# Minibinder variants against bacterial deoxyuridine 5'-triphosphate nucleotidohydrolase

The target was a bacterial deoxyuridine 5'-triphosphate nucleotidohydrolase.

Target sequence: MTEPVTERADQHPSSPAGAAPLVVALRRLDPDLPVPVHAHPGDAGVDLLAREAVVVPPLGRATVPTGIAIALPEGWAAFVHPRSGLAARHGLTVLNAPGTVDAGYRGEVAVVLHNTDATEPVRLARGDRVAQLVVQRVEQVRFAEVDELPGSVRGAGGFGSSGGWTPPPGPVGGAS

Starting binder sequence: PEFEDIDDEGDTDEQYEARGARNLLTAAQERLKHSTYLNEKERKQTIKQIKSIKKRMREKGIKF

Backbone model:
Amino acid sequence: MTEPVTERADQHPSSPAGAAPLVVALRRLDPDLPVPVHAHPGDAGVDLLAREAVVVPPLGRATVPTGIAIALPEGWAAFVHPRSGLAARHGLTVLNAPGTVDAGYRGEVAVVLHNTDATEPVRLARGDRVAQLVVQRVEQVRFAEVDELPGSVRGAGGFGSSGGWTPPPGPVGGAS
Amino acid sequence: PEFEDIDDEGDTDEQYEARGARNLLTAAQERLKHSTYLNEKERKQTIKQIKSIKKRMREKGIKF
């Protein structure tokens, strides 16, 4: 028996199985910045470099251009994540993490940084590693509307235990 | 060569600029190190980039 209707071309290589790397077209918008690299072989993300010097004020934000644009194939997205060292030592994060770069986006990749320190600014130089970019396969989703969901072990129990009364979410924080 | 982070030094504009420039050089050198993924055109472009970065660093007195 032949396999005339096999899902042959949808079989993507698994990266751990020794598949060749995904090739993503990249345009250097700043010719004096290098192409991003992984800090260590095998890392999931490449380090994004600041195209320009910037100061992120205490409790403030700044949008930092990276000098690159990319063309992801359909079915793939890129995500801008904070670097753990910047987060841990300086309280610097990516405000909209994970910042999504969709397959159709051709503009400059930019990093929206947020400084959570109440008193100390974070000063970045051109060339500093400000975020990491992780490229991942993503599914194209079609929603099929139903009147009822299929049963599951979990059901609707994703939040808390049984359905006892809980206070409404409201202005609880007060002065803190 | 290793990347430098923002937390260790760099109180002056010159020190901040030097850190950034060294990180640019490190990134280009790491790309060349993985030459099994670069085609010949990309390899030549990366070598030119390293030379250009080093030239600018010498012009500004930045050690590497």

Every structure and binding outcome here was predicted, and none was measured.

1. In simulations of the complex, the D5Y variant was predicted to bind far less favorably than the starting design, which remained the incumbent. In the binder's N-terminal loop, D5 had formed salt bridges with target R83, R89 and R129. With tyrosine there, the binder could not be placed reliably, probably because a bulky neutral ring could not replace a carboxylate among these arginines.

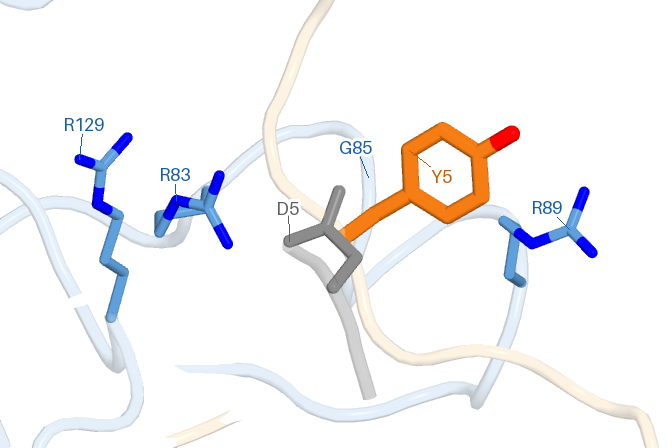
D5Y, with the old side chain in gray, the new one in orange, and target R83, G85, R89 and R129 in blue. Only one of the repeated predictions is pictured each time, with dashes for its possible hydrogen bonds; the description keeps to bonds found in a majority of the models.

2. Here is what D8N and Y16I did together: they raised predicted affinity, and both were carried forward. Binder loop residue D8 had lacked a stable contact, whereas N8 hydrogen-bonded to the backbone of target R123. In helix 1, I16 lay against target R123 and A125, as the tyrosine had. Binder D11 and R19 gained hydrogen bonds to target R123, and binder N23 to target D128, while binder H34 left target P41. The added bonds may explain the gain, but neither mutation was tested alone.

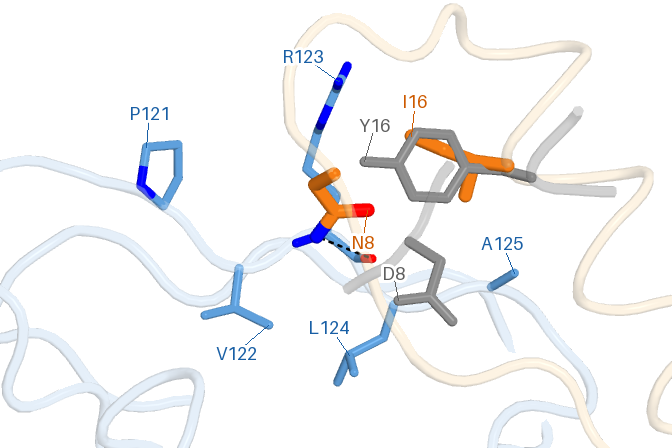
D8N and Y16I beside the target stretch from P121 to A125.

3. There was reason to expect that I6M made binding neither stronger nor weaker, and the incumbent stood. The binder's loop isoleucine touched target L86 and L124 and made a backbone hydrogen bond to target H90. Methionine kept these contacts and also rested against target H90 and D128, suggesting that either hydrophobic side chain filled the patch adequately.

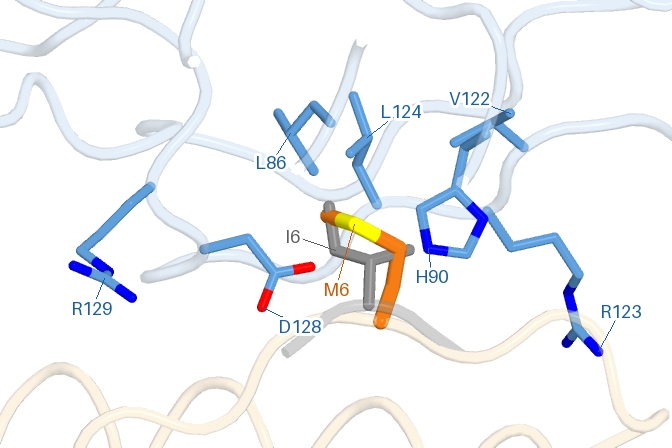
I6M among target L86, H90, L124 and D128.

4. With D11Y, N23Q and R31I introduced, predicted affinity fell sharply, and none was kept. Binder loop residue D11 had made a backbone hydrogen bond to target R123. In helix 1, N23 had hydrogen-bonded to target D128, and R31 had lain across target V35 and V37. The variant gave no dependable binding arrangement, so the loss could not be traced to any one mutation.

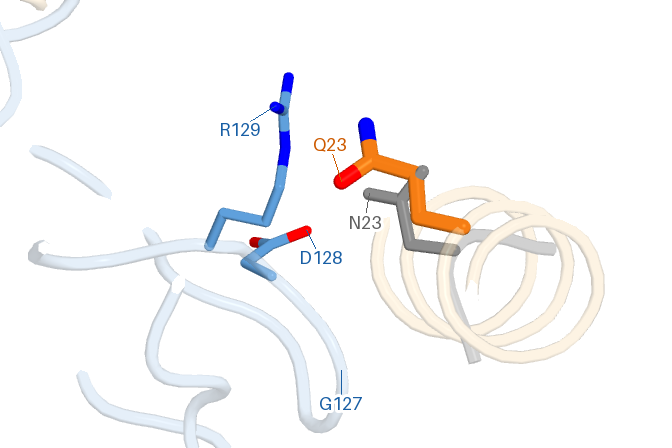
N23Q near target G127, D128 and R129, with the variant laid onto the earlier design's pose.

5. The variant carrying N8D, D11Y and R56N was predicted to bind on par with the incumbent, which stayed. Binder D8 and Y11 both hydrogen-bonded to target R123, Y11 through the backbone, which may be why its side chain could vary. In helix 2, N56 gave up the arginine's packing and salt bridge with target D32. That bridge appeared dispensable here, unless the loop mutations compensated for it.

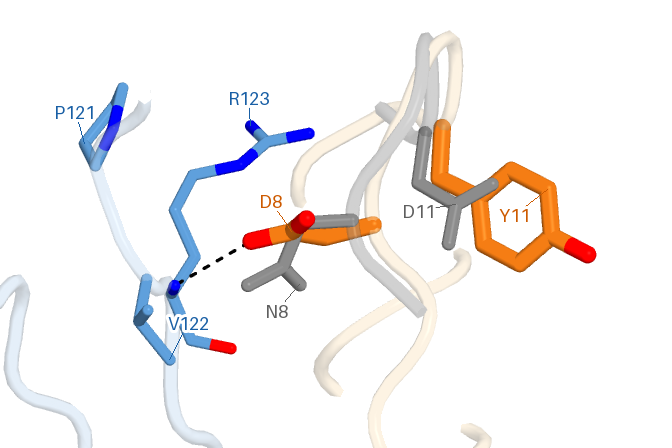
N8D and D11Y next to target P121, V122 and R123.

6. I53Y was flagged for a predicted affinity gain and joined the incumbent. In the binder's helix 2, I53 had made no lasting contact. Tyrosine rested against target D32 and hydrogen-bonded to its backbone. Its longer reach and polar tip probably let it engage a target loop that isoleucine could not.

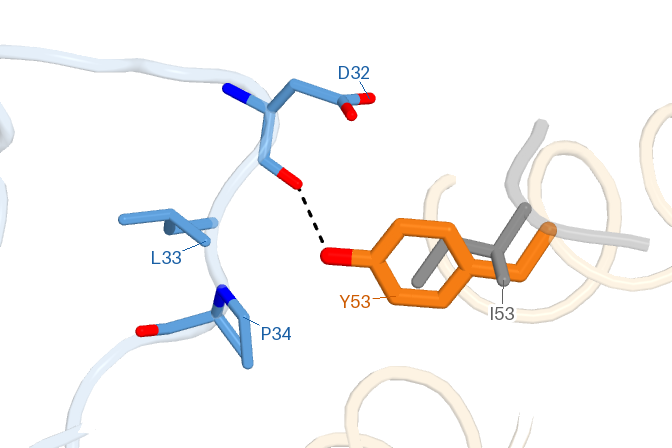
I53Y beside target D32, L33 and P34.

7. In the modelled complex, the I16L variant bound about as favorably as the incumbent and was set aside. Leucine covered target R123 and A125 just as its isomer had. Binder N23 lost its hydrogen bond to target D128, and binder Y53 its packing against target D32, without an evident net cost.

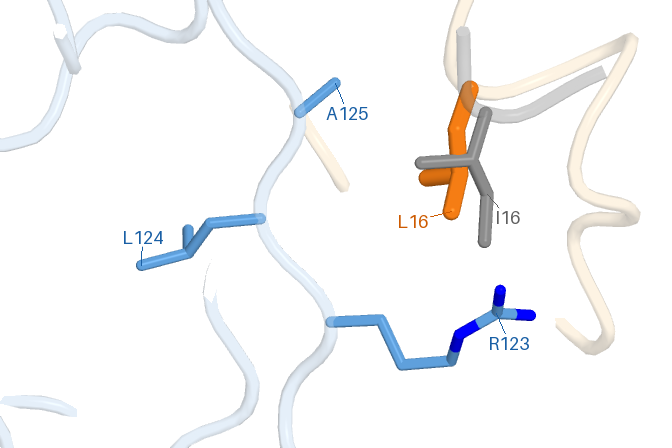
I16L alongside target R123, L124 and A125.

8. As for what F3W did to the binder, it left predicted affinity about unchanged, so F3 stayed. This loop phenylalanine leaned on target R129, and tryptophan extended the contact to target V37. Either aromatic ring seemed to suit the arginine's side chain, and the larger one brought no clear benefit.

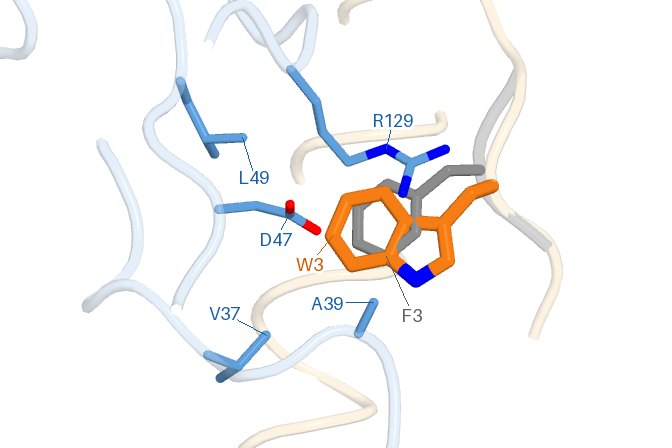
F3W near target V37, A39, D47, L49 and R129.

9. There were grounds to expect that E30I, N39S and S52K together strengthened binding, and the variant became the incumbent. In helix 1, I30 kept the glutamate's contact with target V37, offering it a nonpolar partner. In helix 2, K52 formed a salt bridge with target D32, where serine had made no stable contact. Binder loop position 39 had no regular partner before or after. Binder F3 gained target V37 and A39, while binder N23 lost its bond to target D128 and binder Q49 left target P34. I30 and K52 were both plausible contributors, though their shares were unresolved.

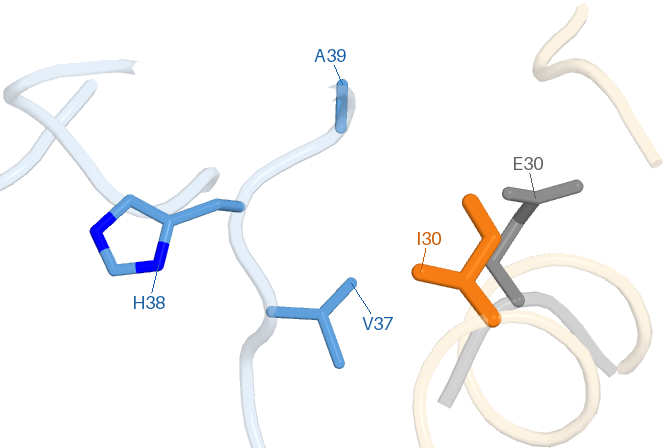
E30I beside target V37, H38 and A39.

10. With Q45D introduced, computed affinity held steady, and the incumbent was retained. Neither glutamine nor aspartate at this helix 2 position engaged the target consistently, which probably explained why the added negative charge mattered so little.

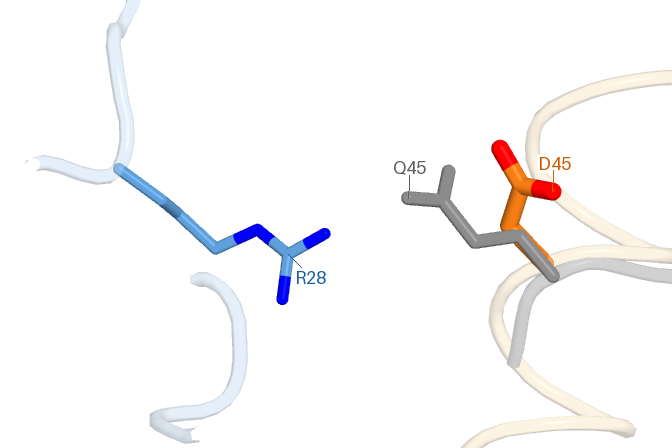
Q45D shown with target R28.

11. The combination of I6N, Q45D and R56G was expected to bind more weakly than the incumbent and was dropped. Binder N6 kept the backbone hydrogen bond to target H90 and added another to the backbone of target R123, but lost the isoleucine's packing on target L86, H90, L124 and D128. Binder G56 lost the bridge to target D32, while binder L24 gained target L33. Since Q45D had been neutral alone and R56 had seemed dispensable in round 5, the lost hydrophobic contact at position 6 was the likeliest cause, although glycine could also have loosened helix 2.

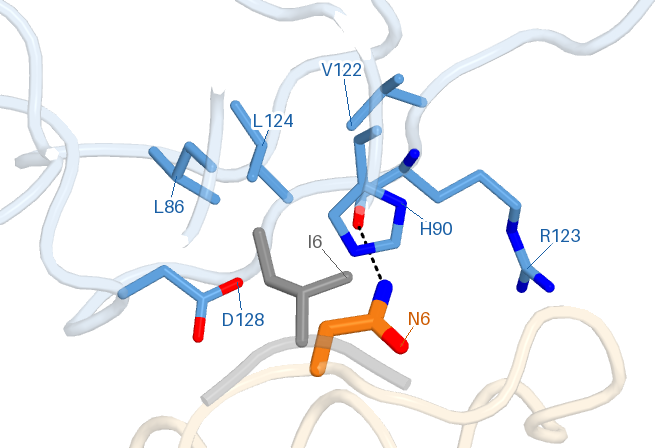
I6N among target L86, H90, R123, L124 and D128.

12. L24M was flagged as making no real difference to predicted affinity and was not adopted. In helix 1, leucine sat against target P34 and G127, and methionine also reached target D32 and L33. Binder Q49 gained a hydrogen bond to target R28, and binder Y53 met target P34. Leucine apparently supplied enough nonpolar surface already.

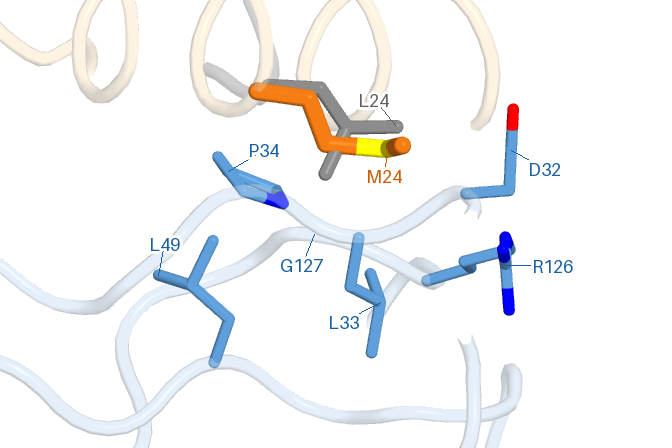
L24M against target D32, L33, P34 and G127.

13. Simulated with the target, the I16D variant was predicted to bind about as favorably as the incumbent, so I16 remained. Aspartate exchanged packing against target R123 and A125 for a salt bridge with that arginine. Binder R19 lost its bond to the target R123 backbone, binder N23 gained one to the target G127 backbone, and binder L24 traded target G127 for L33. Position 16 seemed able to use either the arginine's charge or its aliphatic stem.

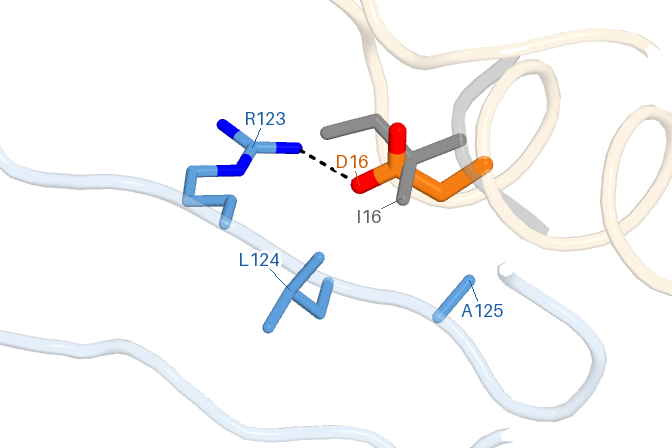
I16D next to target R123, L124 and A125.

14. Here is what D5L, I16V and R19K did: they greatly lowered predicted affinity, and all were discarded. Binder L5 merely lay against target R89, without the salt bridges to target R83, R89 and R129. In helix 1, K19 lost the arginine's bridge to target D128 and its bond to the target R123 backbone, whereas V16 preserved the isoleucine's contacts. Binder F3 and I6 also lost packing on target V37 and H90, respectively. Round 1 pointed to the removal of D5 as a major cause, though R19K may have added to it.

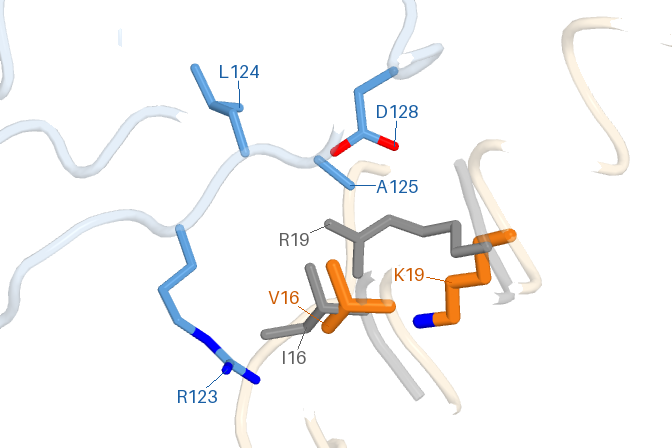
I16V and R19K near target R123, L124, A125 and D128.

15. There was reason to expect that G20F with A28V made binding much weaker, and the incumbent held. Both small helix 1 residues had only grazed the target, G20 along target A125 to D128 and A28 at target P34. No trustworthy placement emerged for the variant. Added bulk probably kept the helix from seating, but either mutation could have been responsible.

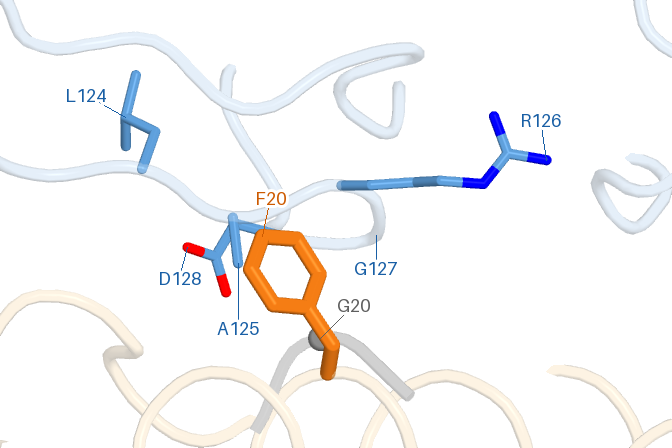
G20F by target L124 to D128, with the variant superimposed on the earlier design's pose.

16. With I30Q and R56K introduced, modelled affinity fell, and neither was carried forward. Binder Q30 only brushed target V37 and A39, where isoleucine had packed against the valine, and binder F3 lost target A39. Binder K56 kept a positive charge but not the bridge to target D32. Like round 9, this fitted a preference for a hydrophobic residue at position 30, without isolating it.

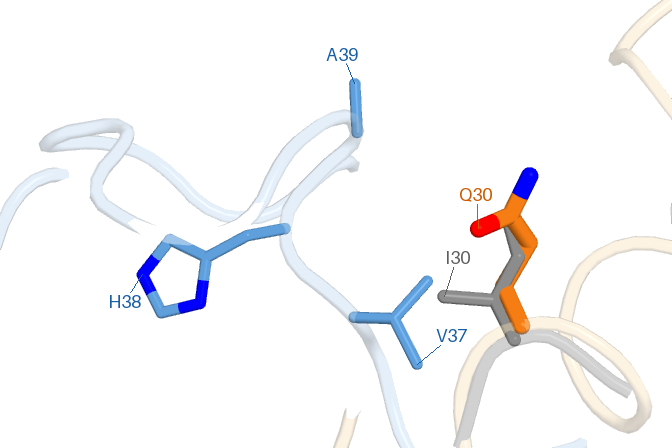
I30Q beside target V37, H38 and A39.

17. The L24I variant was expected to bind on par with the incumbent, which kept L24. Isoleucine retained target P34 and G127 and added target L33 and R126, while binder Q49 lost hydrogen bonds to the backbone of target P31 and L33. Together with round 12, this suggested room for several hydrophobic shapes of similar size.

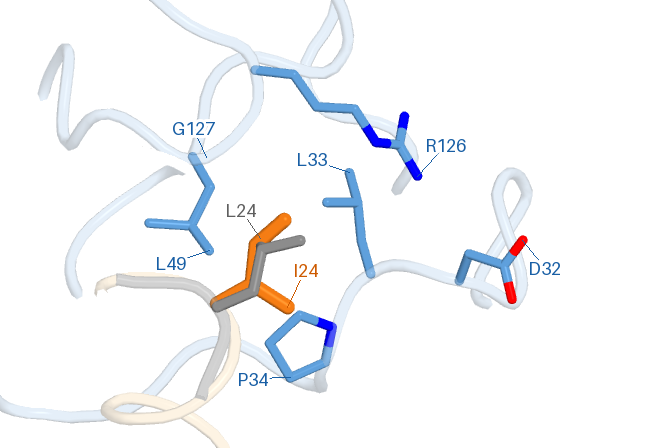
L24I among target L33, P34, R126 and G127.

18. A27K with R56L was flagged for a large predicted affinity loss and was rejected. In helix 1, A27 had rested on target P34. Lysine reached on to target V37, D47, L49 and R129, forming a salt bridge with the aspartate but bringing its charge close to the arginine's. Binder F3 lost target V37, A39 and R129, and binder L56 made no bridge to target D32. Repulsion and displacement of F3 probably outweighed the new bridge, though R56L may have shared the cost.

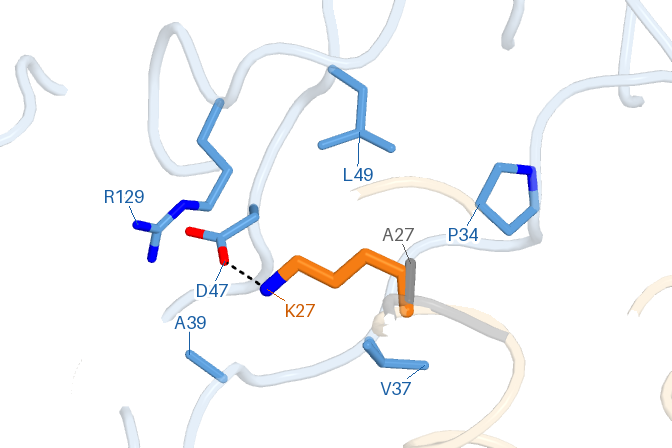
A27K among target P34, V37, D47, L49 and R129.

19. In simulations of the complex, the D11K variant was predicted to bind more favorably than the incumbent and replaced it. Binder loop residue D11 had made a backbone hydrogen bond to target R123, which lysine scarcely touched, and binder I16 and R19 also lost their contacts with that arginine. Binder L24 gained target L33, and binder Q49 hydrogen-bonded to target R28. These contacts did not clearly explain the improvement.

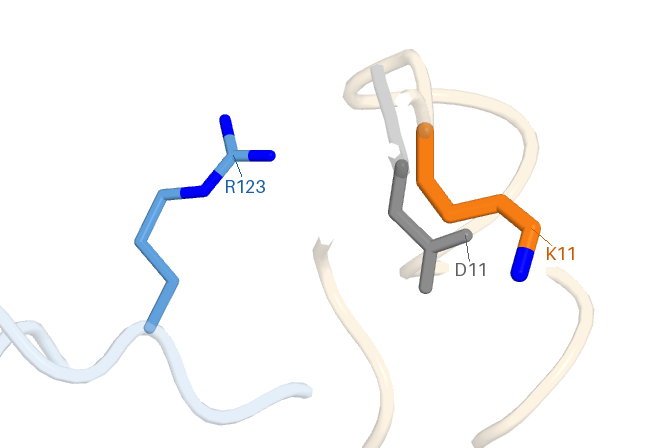
D11K shown with target R123.

The best design overall was that of round 19, carrying D8N, D11K, Y16I, E30I, N39S, S52K and I53Y. It was predicted to bind far better than the start, with a confidently modelled interface.

Final binder sequence: PEFEDIDNEGKTDEQIEARGARNLLTAAQIRLKHSTYLSEKERKQTIKQIKKYKKRMREKGIKF

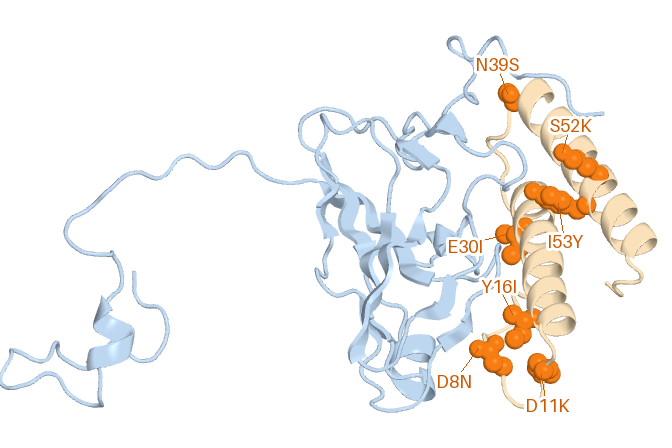
The whole final complex, with the target in pale blue, the binder in pale orange, and side chains that differ from the start as orange spheres.

In the binder's N-terminal loop, the predictions favored aspartate at position 5, facing target R83, R89 and R129. Around it they favored an aromatic ring at position 3, against target V37 and R129, and isoleucine or methionine at position 6, against target L86 and L124. Binder N8 and D13 supplied polar partners for target R123, and binder R19 paired with target D128.

Along helix 1, the favored designs had a medium-sized hydrophobic residue at position 24, small residues at 20, 27 and 28, and I30 and R31 against target V37. Position 16 accepted isoleucine, leucine or aspartate. In helix 2, they engaged the target loop around D32 through hydrogen bonds from binder Q49 and Y53 and positive charges at 52 and 56. Only I53Y and D11K improved predicted binding as single mutations.

The predictions argued most clearly against removing the charge at binder position 5. On the less direct evidence of combined mutations, they also disfavored polar residues at 6 and 30, added bulk at 20 and 28, lysine at 19 or 27, and changing N23 and R31 together. Extra contacts alone, at positions already suitably filled, brought no predicted gain.